An arginine in a target loop meets four side chains of the starting binder, two acidic and two hydrophobic. It belongs to the small subunit of nitrite reductase [NAD(P)H] from Gammaproteobacteria, and its partner is a 79-residue helical minibinder.

Target sequence: MSAAQNVMASEPQQVQWHYVCETNDLVTNSGVCALVDSQQVAIFSLKINGETQVFAISNYDPIGKANVLYRGLLGSIGGAPVVASPLYKEHYFLETGLCKEHDDVSVTAYAVKVEGEKVFVGV

Starting binder: MTFKELKEKVENASEKDYEEIFEDFKELNKKYFEEKLGKKSNLVQDDVSMVEKLLKRGMKSELIDLLQDYVEEEEKANQ

Computed backbone of the complex, before any changes:
């Protein structure tokens, strides 16, 4: 058994919701970057089956060692949305932050909500 | 210097020019960031570490594409 496995059930996490932008600041099928509690957060808006969905991950690419992910290429692997790093082309799943190519690499995935015309990120 | 002039410099550059290009970008980006601080926005466009990596890896066309975004913003600000 991997020592990295958490055997305790996860409890619902409390997040602090931060306003970041209006919905019309988002670019469909593209990313923007927000500064949230001194962290760069990449925010992506995608149209999936006719529905707009919004995702947030850390902007920092731990493989490329640079703040680049918001400029990455959006796509899909196995039906799940991903972003490819503009530097080394590895894929991060937008829902989880897990790296497709490297099992031991991930980025933080943040909760996102849209209320009215306002976009919030949970940190 | 303008972002349009920097983009043209990159289009005509060789590796000997890359240190100067990086310094030019950092100076322009500092001015760009200072202008953004005077506006209500949590959105940022700070690409210093990306530009450094693109130059070190010789990813010229990607750098040109990135600079085009800055040129478009610069042109809107001048209208």

Every structure and effect on binding described here comes from computation, not experiment. Each variant mutates the current lead, which is initially the starting binder.

## Variant 1

Problem: Binder loop residue Asn42 hydrogen-bonds to the backbone of target Tyr19 and Leu35, while Met50 in helix 3 rests against target Val68, Arg71 and Pro86. Does Asn42Trp+Met50Lys improve predicted binding?

Solution: No, it is a large predicted regression, with no reliable bound arrangement. Crowding at position 42 or positive charge beside target Arg71 could be responsible.

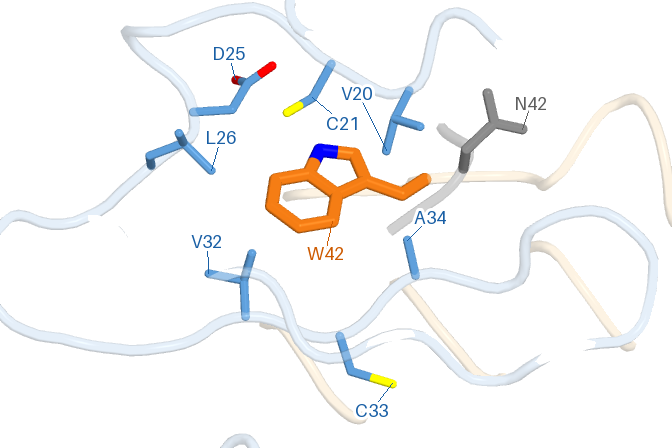
Asn42Trp near target Val20, Cys21 and Ala34, with the old side chain gray, the new one orange and target residues blue. In every panel, a dashed line is a polar contact in that particular model; some don't hold up in repeat predictions, and the text doesn't count them.

## Variant 2

Problem: Binder Val48 in helix 3 and Glu62 in helix 4 make no lasting target contact. Would you expect Val48Glu+Glu62Ile to destabilise the complex?

Solution: Yes, the model predicts a less stable complex. Ile62 grazes target Pro86, and binder Lys53 loses contact with target Leu87. Neither mutation can be blamed individually.

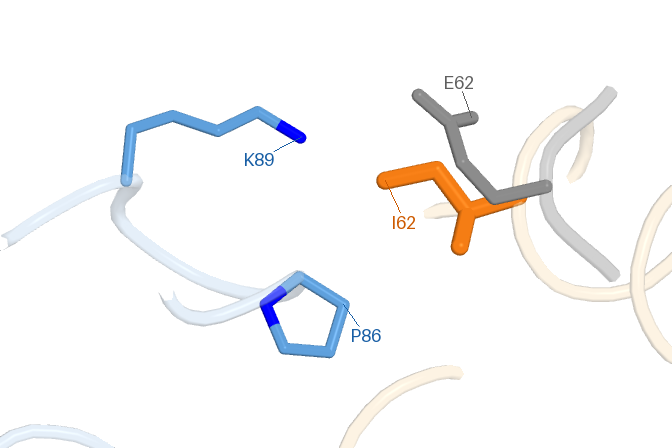
Glu62Ile beside target Pro86 and Lys89.

## Variant 3

Problem: Binder Met50 lies against target Val68, Arg71 and Pro86. Does Met50Tyr enhance modelled binding?

Solution: Yes, predicted binding is enhanced, and this becomes the current lead. Tyr50 keeps those contacts and adds target Leu87. Its broad ring probably covers this largely nonpolar patch more fully.

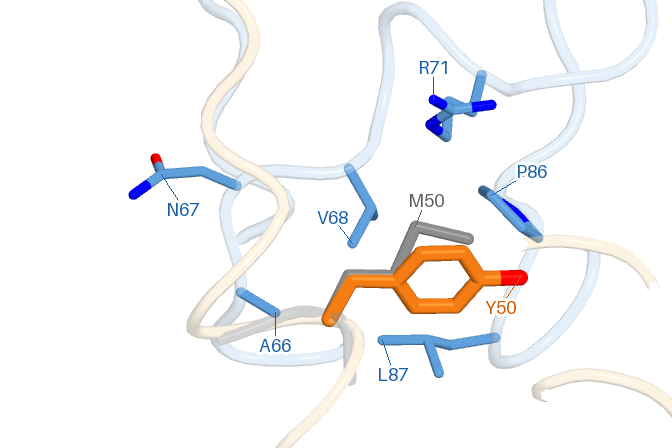
Met50Tyr among target Val68, Arg71, Pro86 and Leu87.

## Variant 4

Problem: Binder Ser49 in helix 3 touches target Ala66 and hydrogen-bonds to the backbone of target Asn67. Is Ser49His a predicted improvement?

Solution: No, computed binding falls sharply. His49 keeps both interactions and adds a hydrogen bond to target Asn67, while binder Lys53 shifts and binder Asp47 loses its packing against target Arg71. The larger ring may displace neighbouring parts of the interface.

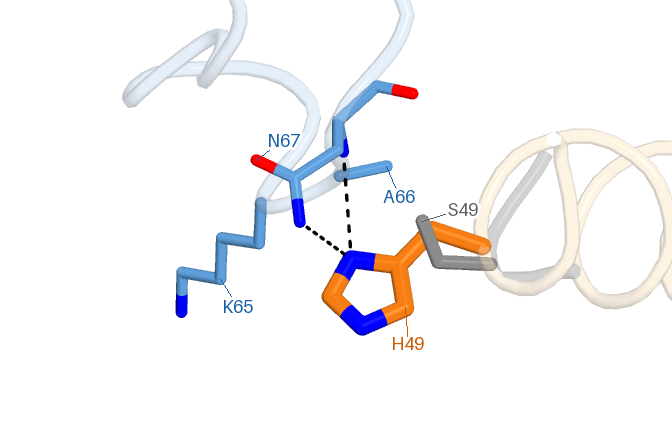
Ser49His beside target Lys65, Ala66 and Asn67.

## Variant 5

Problem: Binder Arg57 in helix 3 hydrogen-bonds to the backbone of target Leu87 and leans on target Tyr88. Would you expect Arg57Glu to destabilise the complex?

Solution: No, predicted stability stays about the same, and the mutation is not kept. Glu57 hydrogen-bonds to target Tyr88, and binder Lys53 trades contact with target Lys65 for a bond to the target's Gly64 backbone. Gains and losses may cancel.

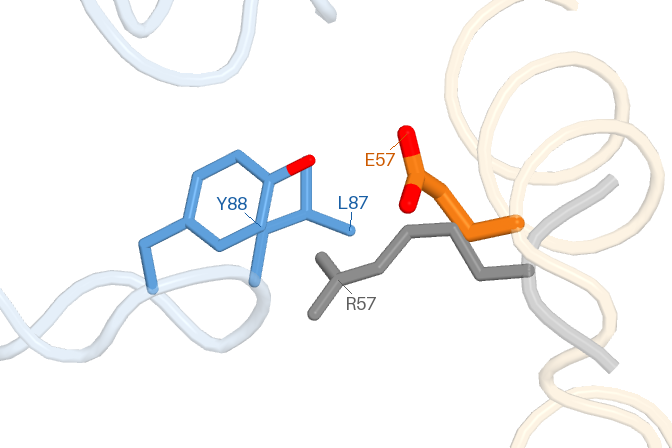
Arg57Glu beside target Leu87 and Tyr88.

## Variant 6

Problem: In the binder loop, Leu43 nestles among target Cys21, Asp25, Val32 and Ala34. Binder Asp47 hydrogen-bonds to target Tyr70 and forms a salt bridge with target Arg71. Does Leu43Ile+Asp47Ser enhance predicted binding?

Solution: No, it greatly reduces predicted binding, and no dependable complex emerges. Isoleucine branches closer to the backbone and serine lacks the charge, but this pair cannot separate their effects.

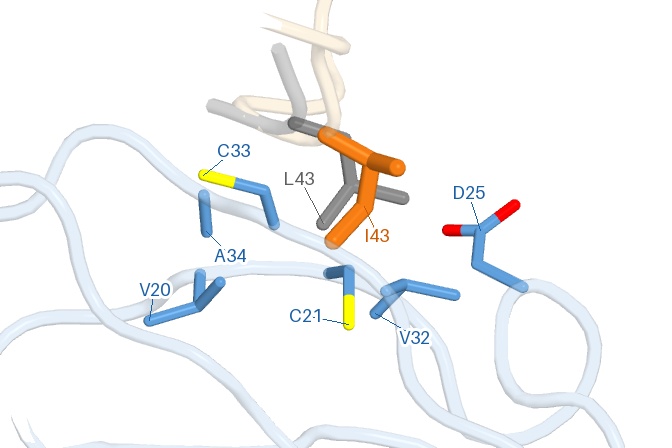
Leu43Ile near target Cys21, Asp25, Val32 and Ala34.

## Variant 7

Problem: Binder loop residue Val44 shares a backbone hydrogen bond with target Cys33 and touches target Cys33, Ala34 and Leu35. Does Val44Ala represent an improvement?

Solution: No, predicted binding is about equal, so valine stays. Ala44 keeps only the backbone bond. Binder Asp47 loses its salt bridge, while binder Gln45 gains contacts with target Cys33 and Tyr70 that may compensate.

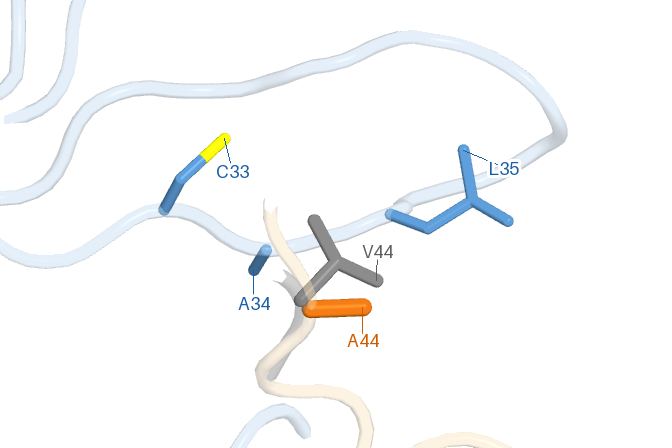
Val44Ala beside target Cys33, Ala34 and Leu35.

## Variant 8

Problem: In binder helix 3, Lys53 touches target Lys65 and Leu87, and Arg57 engages target Leu87 and Tyr88. Would you expect Lys53Met+Arg57Lys to destabilise the complex?

Solution: Yes, destabilisation is predicted. Met53 touches only target Leu87, while Lys57 contacts and hydrogen-bonds to target Tyr88. Losing the target's Lys65 contact or its Leu87 backbone bond could contribute, although Arg57Glu tolerates both losses.

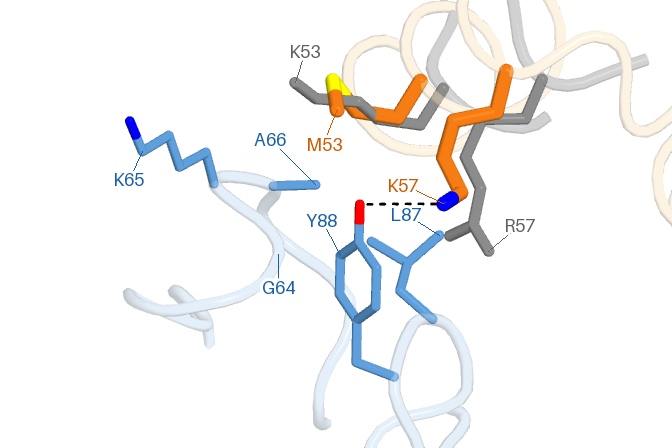
Lys53Met+Arg57Lys near target Lys65, Leu87 and Tyr88.

## Variant 9

Problem: Binder Leu43 sits among target Cys21, Asp25, Val32 and Ala34. Does Leu43Arg enhance modelled binding?

Solution: No, modelled binding drops steeply, and the binder has no convincing placement. Despite the nearby target Asp25, this mostly hydrophobic pocket probably cannot accommodate a long, charged side chain.

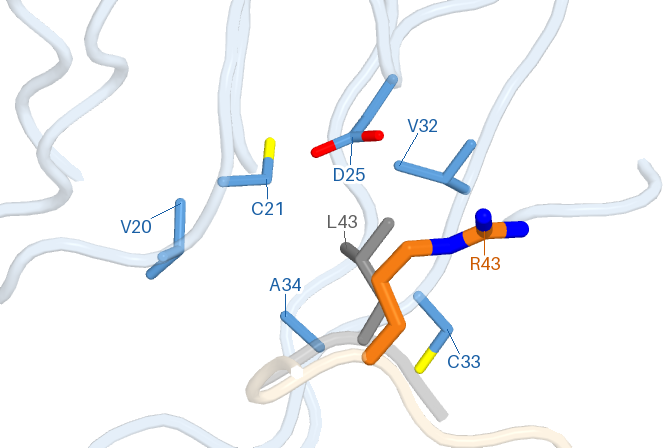
Leu43Arg near target Cys21, Asp25, Val32 and Ala34.

## Variant 10

Problem: Binder Ser49 meets target Ala66 and the backbone of target Asn67. Does Ser49Tyr improve predicted binding?

Solution: No, a large regression is predicted. Tyr49 touches target Ala66 but loses the backbone hydrogen bond. Since histidine keeps that bond and also fares badly, bulk is the likelier shared problem.

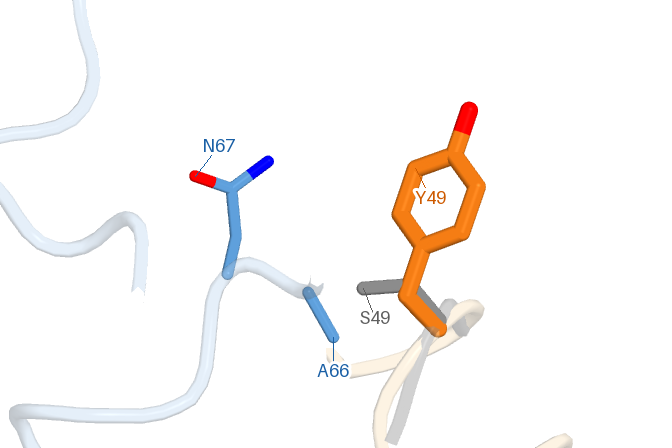
Ser49Tyr beside target Ala66 and Asn67.

## Variant 11

Problem: Binder Leu43 occupies the pocket lined by target Cys21, Asp25, Val32 and Ala34. Would you expect Leu43Phe to destabilise the complex?

Solution: Yes, the complex is expected to be less stable. Phe43 touches the same residues, so the contacts alone give no explanation. A rigid ring may fit less comfortably than leucine.

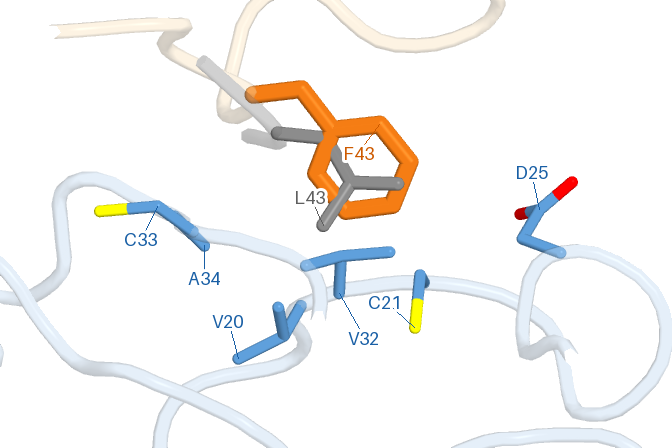
Leu43Phe among target Cys21, Asp25, Val32 and Ala34.

## Variant 12

Problem: Binder Tyr50 covers target Val68, Arg71, Pro86 and Leu87. Does Tyr50Ser enhance predicted binding?

Solution: No, predicted binding is much weaker, with no trustworthy bound structure. Serine retains a hydroxyl but is presumably too small to cover the patch.

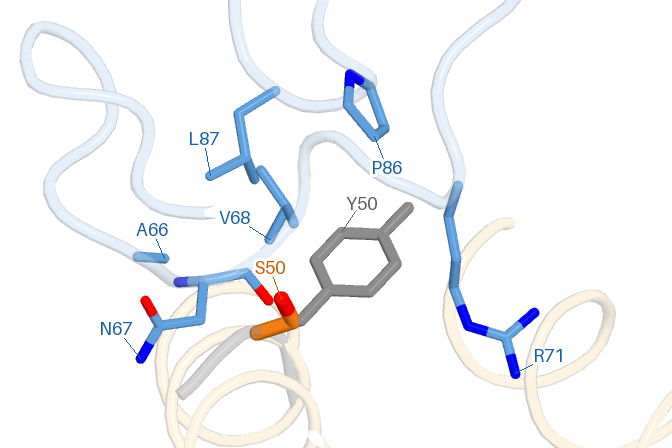
Tyr50Ser overlaid on the current lead's pose, near target Val68, Arg71, Pro86 and Leu87.

## Variant 13

Problem: Binder Tyr50 touches positively charged target Arg71 as well as target Val68, Pro86 and Leu87. Is Tyr50Glu an improvement?

Solution: No, computed binding regresses severely, and the binder's placement becomes uncertain. Burying a carboxylate against nonpolar residues probably costs more than attraction to arginine repays.

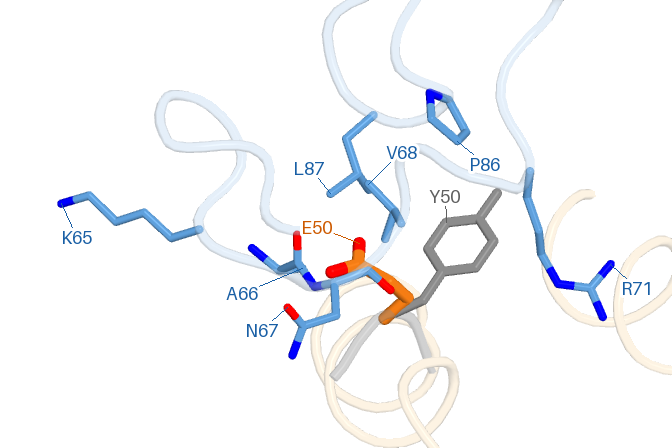
Tyr50Glu overlaid on the current lead's pose, near target Val68, Arg71, Pro86 and Leu87.

## Variant 14

Problem: Binder loop residue Asp46 hydrogen-bonds to target Gln40, and binder Arg57 engages target Leu87 and Tyr88. Would you expect Asp46Asn+Arg57Lys to destabilise the complex?

Solution: Yes, modelled stability declines. Asn46 only brushes target Gln40, and Lys57 keeps just the contact with target Tyr88. Each position loses a hydrogen bond, and either loss might matter.

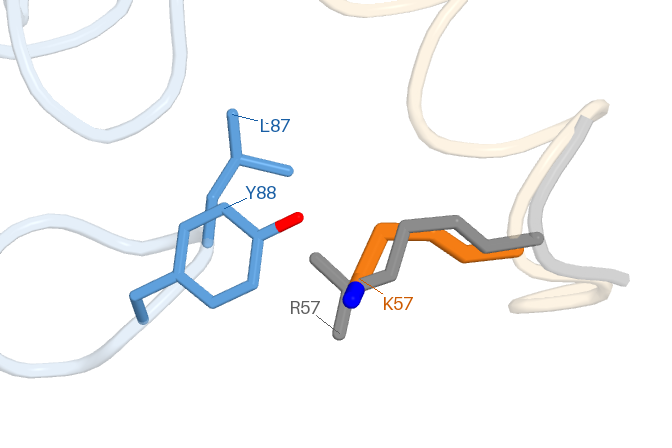
Arg57Lys beside target Leu87 and Tyr88.

## Variant 15

Problem: Binder Asp47 bonds to target Tyr70 and Arg71, while binder Lys53 lies against target Lys65 and Leu87. Does Asp47Glu+Lys53Pro enhance computed binding?

Solution: No, computed binding is greatly reduced, with no well-defined complex. Proline may disrupt helix 3, or the longer acid may misalign with its partners.

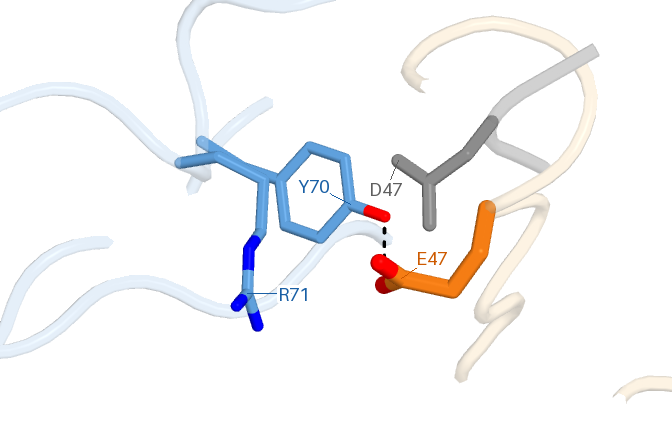
Asp47Glu near target Tyr70 and Arg71.

## Variant 16

Problem: Binder Val44 lies along the target strand containing Cys33, Ala34 and Leu35. Does Val44Ile represent an improvement?

Solution: Yes, predicted binding improves, making this the current lead. Ile44 preserves the backbone bond and packing, and also reaches target Gln40. Its extra carbon probably extends the contact surface.

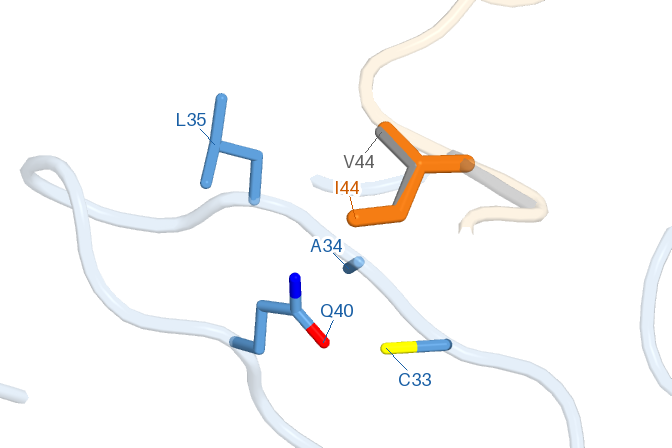
Val44Ile beside target Cys33, Ala34, Leu35 and Gln40.

## Variant 17

Problem: Binder Asp47 hydrogen-bonds to target Tyr70 and pairs its charge with target Arg71. Would you expect Asp47Ser alone to destabilise the complex?

Solution: Yes, strong destabilisation is predicted, and no reliable binding mode remains. Serine probably lacks the reach and charge these partners need. This mutation could account for variant 6, leaving the effect of Leu43Ile unknown.

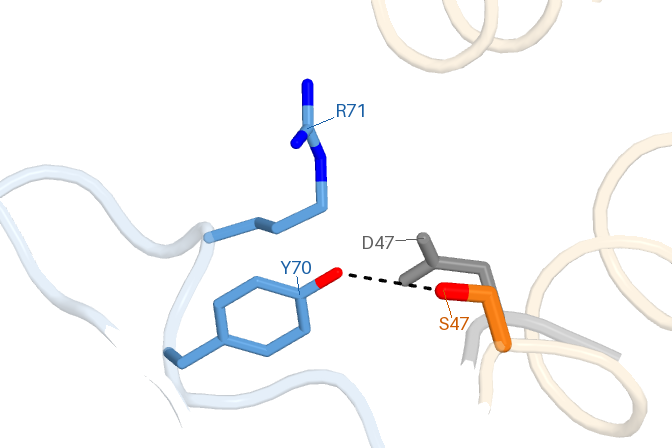
Asp47Ser near target Tyr70 and Arg71.

## Variant 18

Problem: Binder Asp24 in helix 2 has no persistent target contact, while Asp69 in helix 4 forms a salt bridge with target Arg71. Does Asp24Asn+Asp69Glu enhance predicted binding?

Solution: Yes, predicted binding is enhanced, and both mutations are kept. Asn24 still makes no lasting contact, Glu69 retains the salt bridge, and binder Asp46 gains a hydrogen bond to target Gln40. The longer acid may reach the arginine more easily, but neither mutation is tested alone.

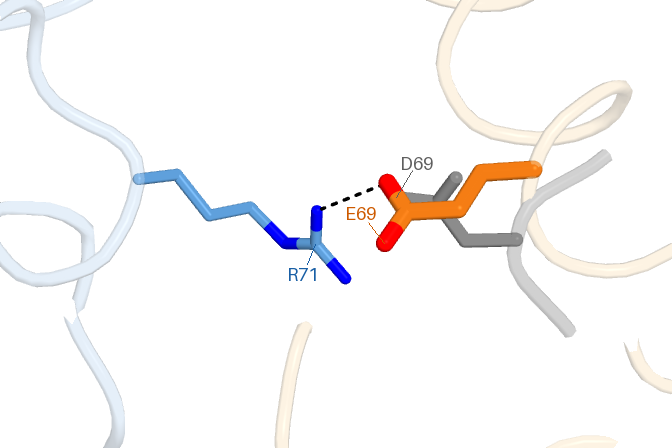
Asp69Glu beside target Arg71.

## What the target wants

The best design carries Asp24Asn+Val44Ile+Met50Tyr+Asp69Glu. Its interface is confidently modelled, and its predicted binding is far better than the starting binder's.

Final binder: MTFKELKEKVENASEKDYEEIFENFKELNKKYFEEKLGKKSNLIQDDVSYVEKLLKRGMKSELIDLLQEYVEEEEKANQ

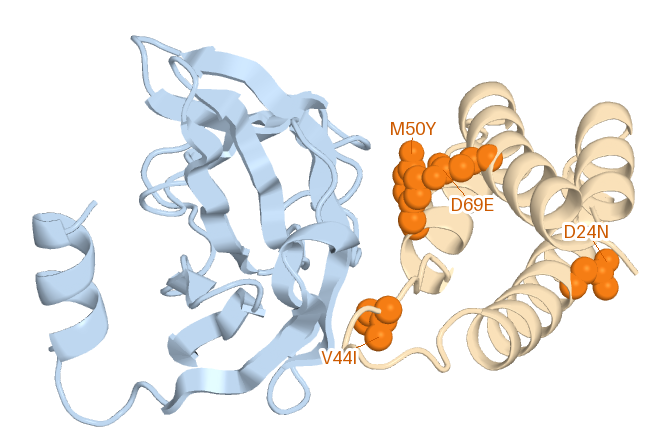
The final complex, with the target pale blue, the binder pale orange and the mutated side chains as orange spheres.

Around target Arg71, the predictions favor acidic side chains beside a broad nonpolar surface. Binder Asp47 and Glu69 supply the charge, though the evidence for glutamate comes only with Asp24Asn. Binder Tyr50 supplies the surface, reaching target Val68, Pro86 and Leu87. Serine at position 47 and small or charged residues at position 50 are disfavored.

Along the target strand from Val32 to Leu35, the predictions favor a binder loop that pairs its backbone through positions 42 and 44 and presents aliphatic side chains. Leucine outperforms phenylalanine and especially arginine at position 43, and isoleucine does best at position 44.

In binder helix 3, they favor a small serine at position 49 over bulky rings. Position 57 tolerates charge reversal, but Lys53 and Arg57 remain reasonable choices because no tested replacement improves predicted binding.